The target was an MmcQ/YjbR family DNA-binding protein from Gemmatimonadota.

Target sequence: MSAADLPADAGPPADRNALDRVRAICLSLPEAFEQAAWGEPTFRVRKKIFAMHASAGTHHGRGRDGLWCAAPVGVQQMLVRARPDAYFIPPYVGVKGWIGIHIDAVDDAELRGLIIQSYCRIAPRKLQALVED

Starting nanobody, numbered sequentially along the chain: QVQLVESGGGLVQAGGSLRLSCAASGSISRLRLMGWYRQAPGKQRELVAAILSFLPPYYADSVKGRFTISRDNAKNTVYLQMNSLKPGDTAVYYCNLVRNNYDSDRIYWGQGTQVTVSS

Every structure and outcome here was computed, and none was measured.

D105M, applied to the starting nanobody, yielded a looser predicted binder. In CDR3, Asp105 had rested against the target's Pro72 and Val73, hydrogen-bonded to the Val73 backbone and formed a salt bridge with Arg121. Methionine lacks the carboxylate for those polar contacts, a plausible reason for the loss, although the variant could not be placed reliably on the target.

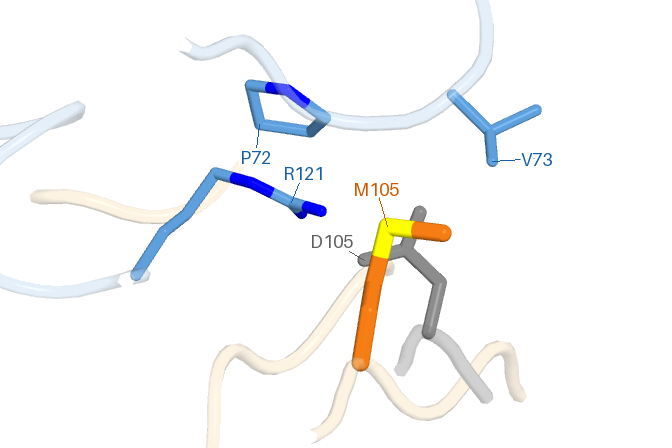
D105M is shown with the old side chain in gray, the new one in orange and target residues Pro72, Val73 and Arg121 in blue. The close-ups each come from a single predicted structure, whose polar contacts are dashed; the text follows the consensus of the predictions, so the two can differ.

P56L in CDR2 was modeled with N100Q and D105Q in CDR3, and the set appeared to impair binding. Pro56 had only grazed the target's Arg83, whereas Asn100 and Asp105 had both made polar contacts with its Arg121. Disturbing these partners of the arginine may have mattered, but the modeled complex was uncertain and no single mutation could be blamed.

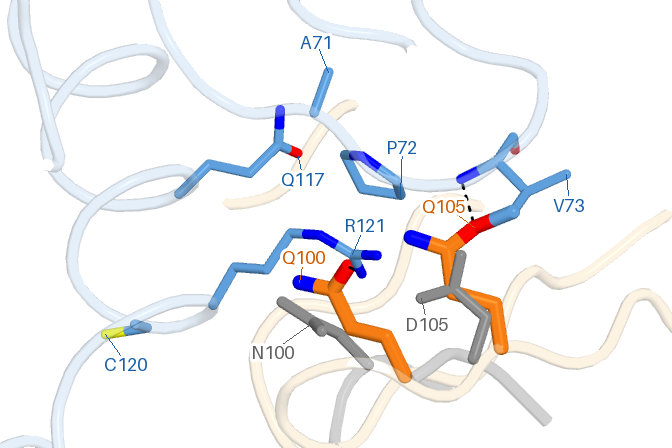
D105Q and N100Q are shown with target residues including Pro72, Val73, Gln117 and Arg121.

In the next variant, D105N rendered the binder less sticky toward the target in the prediction. No dependable binding geometry emerged. Asparagine keeps roughly the shape of aspartate but drops its charge, so the result suggested that the salt bridge to target Arg121 was an important part of what Asp105 supplied.

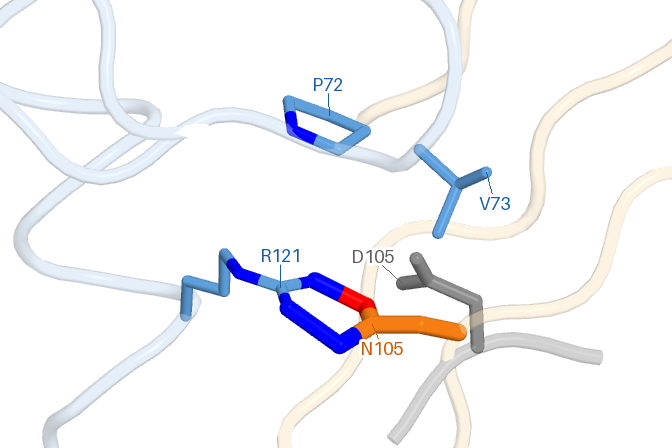
D105N is shown beside the target's Pro72, Val73 and Arg121.

L33V was predicted to favor complex formation. In CDR1, Leu33 had made only glancing contact with Val75 on a target helix, while Val33 sat against Pro72 in the adjoining loop. The shorter, branched side chain may have fitted this nonpolar surface more closely. This variant became the working design.

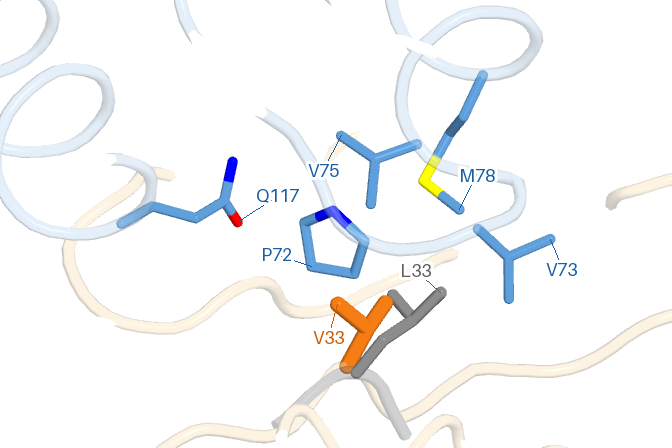
L33V is shown with target residues including Pro72, Val73, Val75 and Met78.

When S53A, F54M and Y102W were modeled together, the complex was destabilized relative to the working design. In CDR2, position 53 had no lasting target contact either way. Phe54 had lain against the target's Gly113, Ile116 and Asp133, of which Met54 kept only Gly113. In CDR3, Tyr102 had touched target Ala123 and Pro124, and Trp102 shifted to Ile122 and Ala123. Reduced packing at position 54 was a possible cause, though it was not isolated.

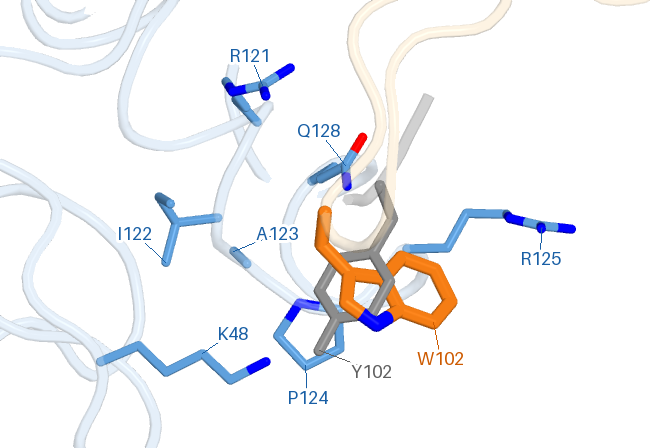
Y102W is shown with target residues including Lys48, Ile122, Ala123 and Pro124.

R30W, applied to the working design, yielded a binder expected to hold the target more loosely. Arg30 in CDR1 had formed a salt bridge with Asp133, the target's last residue. A bulky, neutral tryptophan cannot replace that pairing, which may explain the result, but its own contacts could not be modeled with confidence.

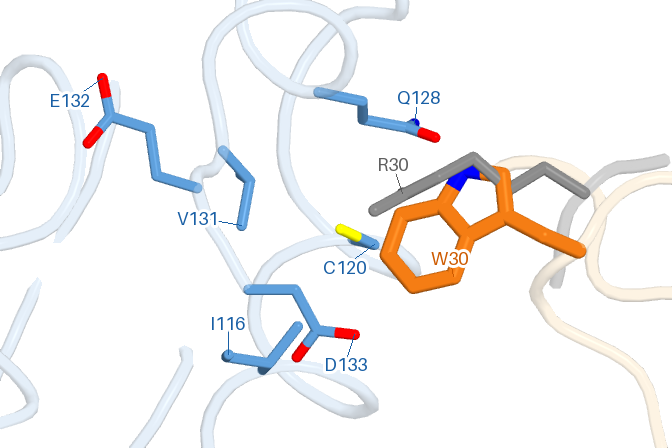
R30W is shown with target residues including Gln128, Val131, Glu132 and Asp133.

L31F, Y58V and N100S were modeled together and appeared to enhance binding greatly. In CDR1, Leu31 had touched target Cys120, while Phe31 found no consistent partner. In CDR2, Tyr58 had lain against the target's Leu79 and Ala82 and hydrogen-bonded to its Tyr87 and Glu110; Val58 merely brushed Met78, Leu79 and Ala82. Ser100 kept the hydrogen bond that Asn100 had made to target Arg121 and added contact with Pro72.

Elsewhere, the binder's Arg32 gained a hydrogen bond to target Gln128, and Phe54 reached target Cys120. Binder Arg30 lost its salt bridge and came near the like-charged target Arg125, and binder Leu55 and Asp105 gave up some packing. These mixed changes hinted that the binder had shifted, but did not clearly explain so large a gain. All three mutations entered the working design, with none credited individually.

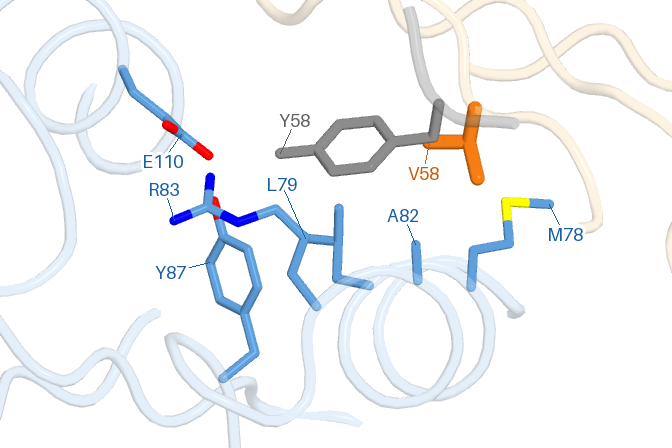
Y58V is shown with the target's Met78, Leu79, Ala82, Arg83, Tyr87 and Glu110.

In the following variant, F54Y was predicted to make the binder less sticky toward the target. Phe54 had covered Gly113, Ile116, Gln117 and Cys120 along one face of a target helix and also touched Asp133. Tyr54 lost Cys120 and Asp133, perhaps because its hydroxyl kept the ring from seating as well. Binder Arg32 exchanged its hydrogen bond to target Gln128 for a salt bridge with Glu132.

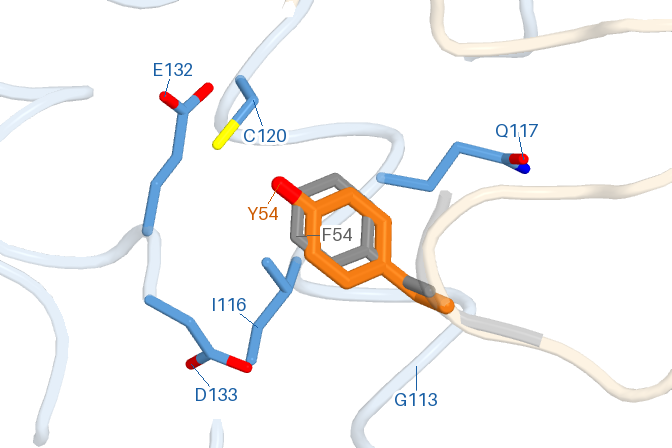
F54Y is shown with target residues including Gly113, Ile116, Gln117 and Cys120.

R32E was predicted to disfavor complex formation strongly. Arg32 in CDR1 had hydrogen-bonded to target Gln128, whereas Glu32 held no stable contact. The binder's Val33 also lost target Pro72, and its Phe54 lost target Cys120, although its Leu55 gained some packing. A shorter, negative side chain probably could not bridge to the same site and may have been unwelcome near the target's acidic tail.

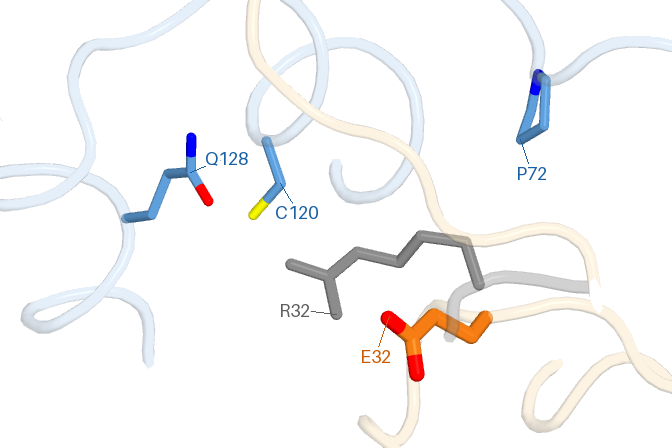
R32E is shown with the target's Pro72, Cys120 and Gln128.

When F54I was modeled, the complex was greatly destabilized. Of the target residues that Phe54 had covered, Ile54 reached only Gly113, and the hydrogen bond from binder Arg32 to target Gln128 disappeared. Hydrophobicity alone was apparently insufficient. A glycine leaves a shallow hollow on a helix, which a flat ring may span better than a short, branched side chain.

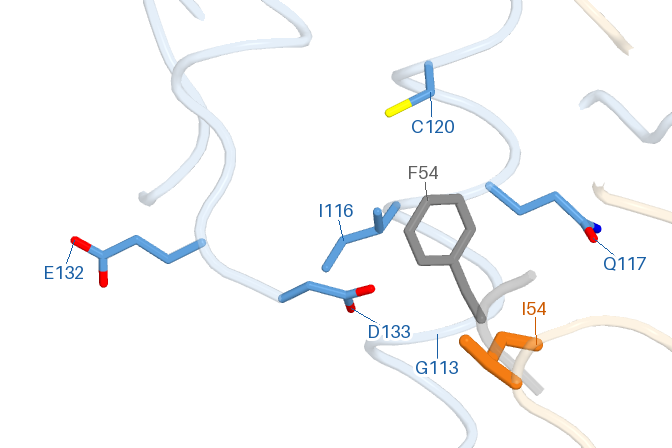
F54I is shown with target residues including Gly113, Ile116, Gln117 and Cys120.

L55H, applied to the working design, yielded a much looser predicted binder. Leu55 in CDR2 had nestled against the target's Gly113 and Leu114. His55 instead touched target Leu79 and hydrogen-bonded to Arg83, while the binder's Arg32 and Val33 lost their respective contacts with target Gln128 and Pro72. The more polar ring may have drawn CDR2 off a favorable nonpolar seat, at a cost the new contacts did not repay.

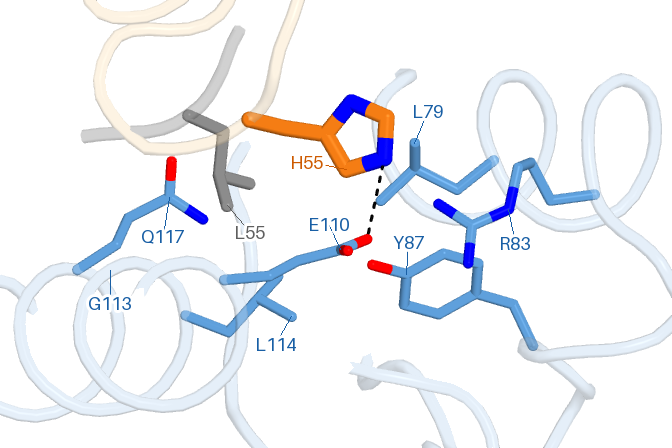
L55H is shown with target residues including Leu79, Arg83, Gly113 and Leu114.

Y102F was modeled next and appeared to leave binding about the same. Tyr102 had lain against the target's Lys48, Ile122, Ala123 and Pro124, while Phe102 touched Pro124 and Arg125. The hydroxyl and the exact placement of the ring therefore seemed to make little net difference. The working design was left unchanged.

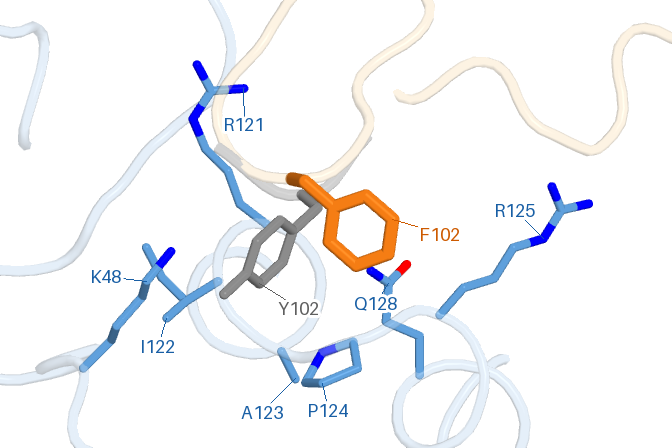
Y102F is shown with target residues including Lys48, Ile122, Ala123, Pro124 and Arg125.

In another variant, Y102D rendered the binder stickier toward the target in the prediction. Asp102 kept contact with target Pro124 and replaced the ring's other packing with hydrogen bonds from its own backbone to target Lys48 and to the backbones of Ile122 and Ala123. Binder Ser100 now leaned on target Arg121 instead of hydrogen-bonding to it, and its backbone bonded to Gln128. Binder Arg32 gained contact with target Cys120. The smaller residue may have let the CDR3 main chain approach more closely, with a negative charge suited to the basic surroundings. Y102D joined the working design.

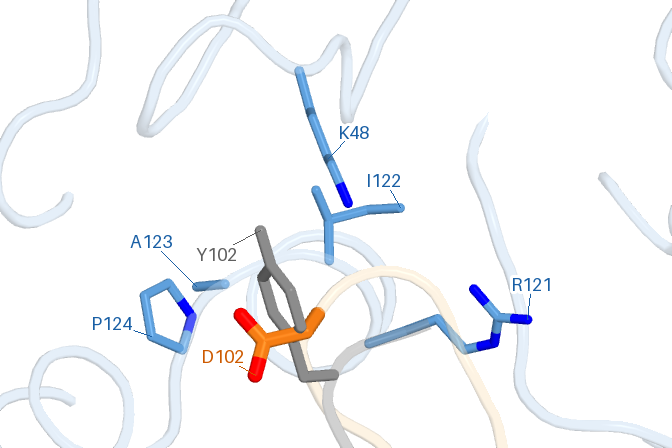
Y102D is shown with the target's Lys48, Arg121, Ile122, Ala123 and Pro124.

F54Y, N101D and D103A together were predicted to disfavor complex formation strongly. Tyr54 lost target Cys120 while gaining a hydrogen bond to the backbone of Asp133. In CDR3, Asn101 had only skimmed the target, and Asp101 formed a salt bridge with its Arg125. Asp103 had pressed against target Lys48 and Ile122, made main-chain hydrogen bonds with Arg121 and Ile122, and paired with the charge of Arg121. Ala103 kept only the main-chain bond to Arg121. These losses probably outweighed the new polar contacts.

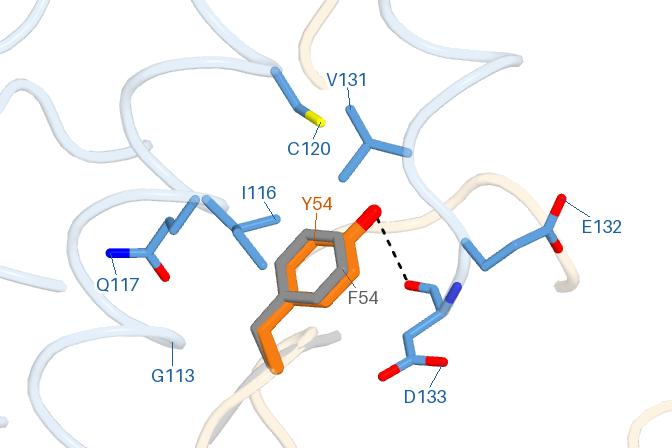
F54Y is shown with target residues including Ile116, Cys120, Val131 and Asp133.

When F54Y was modeled alone on the working design carrying Asp102, the complex was destabilized. The ring again lost target Cys120, and binder Asp102 lost its main-chain bonds to target Ile122 and Ala123. The penalty was smaller than in the preceding variant, suggesting that N101D, D103A or both had added to the damage there.

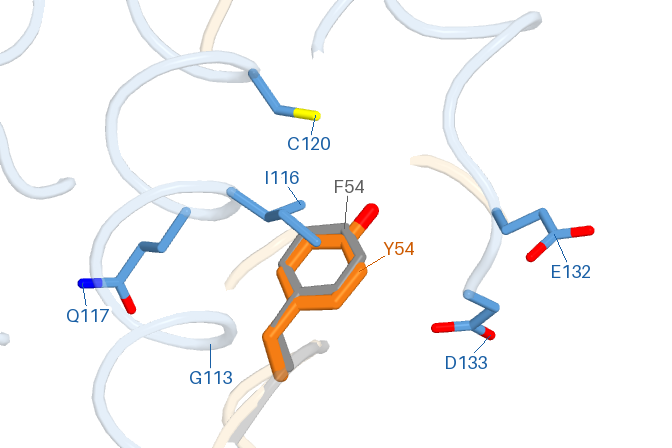
F54Y is shown with the target's Gly113, Ile116, Gln117, Cys120, Glu132 and Asp133.

The best design overall carried L31F, L33V, Y58V, N100S and Y102D. It was predicted to bind far better than the starting nanobody, and its interface was modeled with confidence.

Final sequence: QVQLVESGGGLVQAGGSLRLSCAASGSISRFRVMGWYRQAPGKQRELVAAILSFLPPVYADSVKGRFTISRDNAKNTVYLQMNSLKPGDTAVYYCNLVRSNDDSDRIYWGQGTQVTVSS

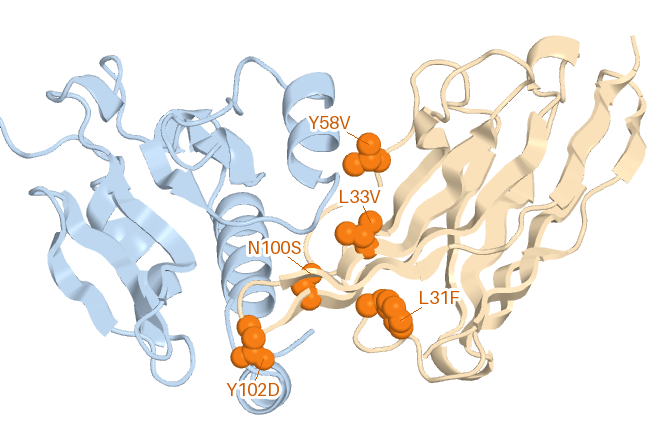
The whole final complex is shown with the target in pale blue, the binder in pale orange and the side chains that differ from the start as orange spheres.

The predictions favored a binder that met the target helix from Gly113 to Cys120 with nonpolar CDR2 side chains: phenylalanine at 54 and leucine at 55. Around the target's Lys48 and Arg121 they favored an acidic CDR3, with Asp103 and Asp105 both pairing with the arginine and Asp102 lying close enough for backbone hydrogen bonds. In CDR1 they favored arginine at 32, reaching target Gln128, and a compact valine at 33 against target Pro72. The binder's Leu47, Ala50 and Val58 around target Met78, and its Val98 and Ile107 against target Val73, added nonpolar packing, though their separate contributions were not tested. Phe31, Val58 and Ser100 were supported only as a set.

The changes to avoid, by these predictions, were removing the charge at binder position 105, reversing it at 32, placing tyrosine or isoleucine at 54, placing histidine at 55 and, at least while Arg30 held its salt bridge, placing tryptophan at 30. A new hydrogen bond or salt bridge did not rescue any variant that gave up packing by Phe54 or Leu55 on the Gly113 to Cys120 stretch of the target.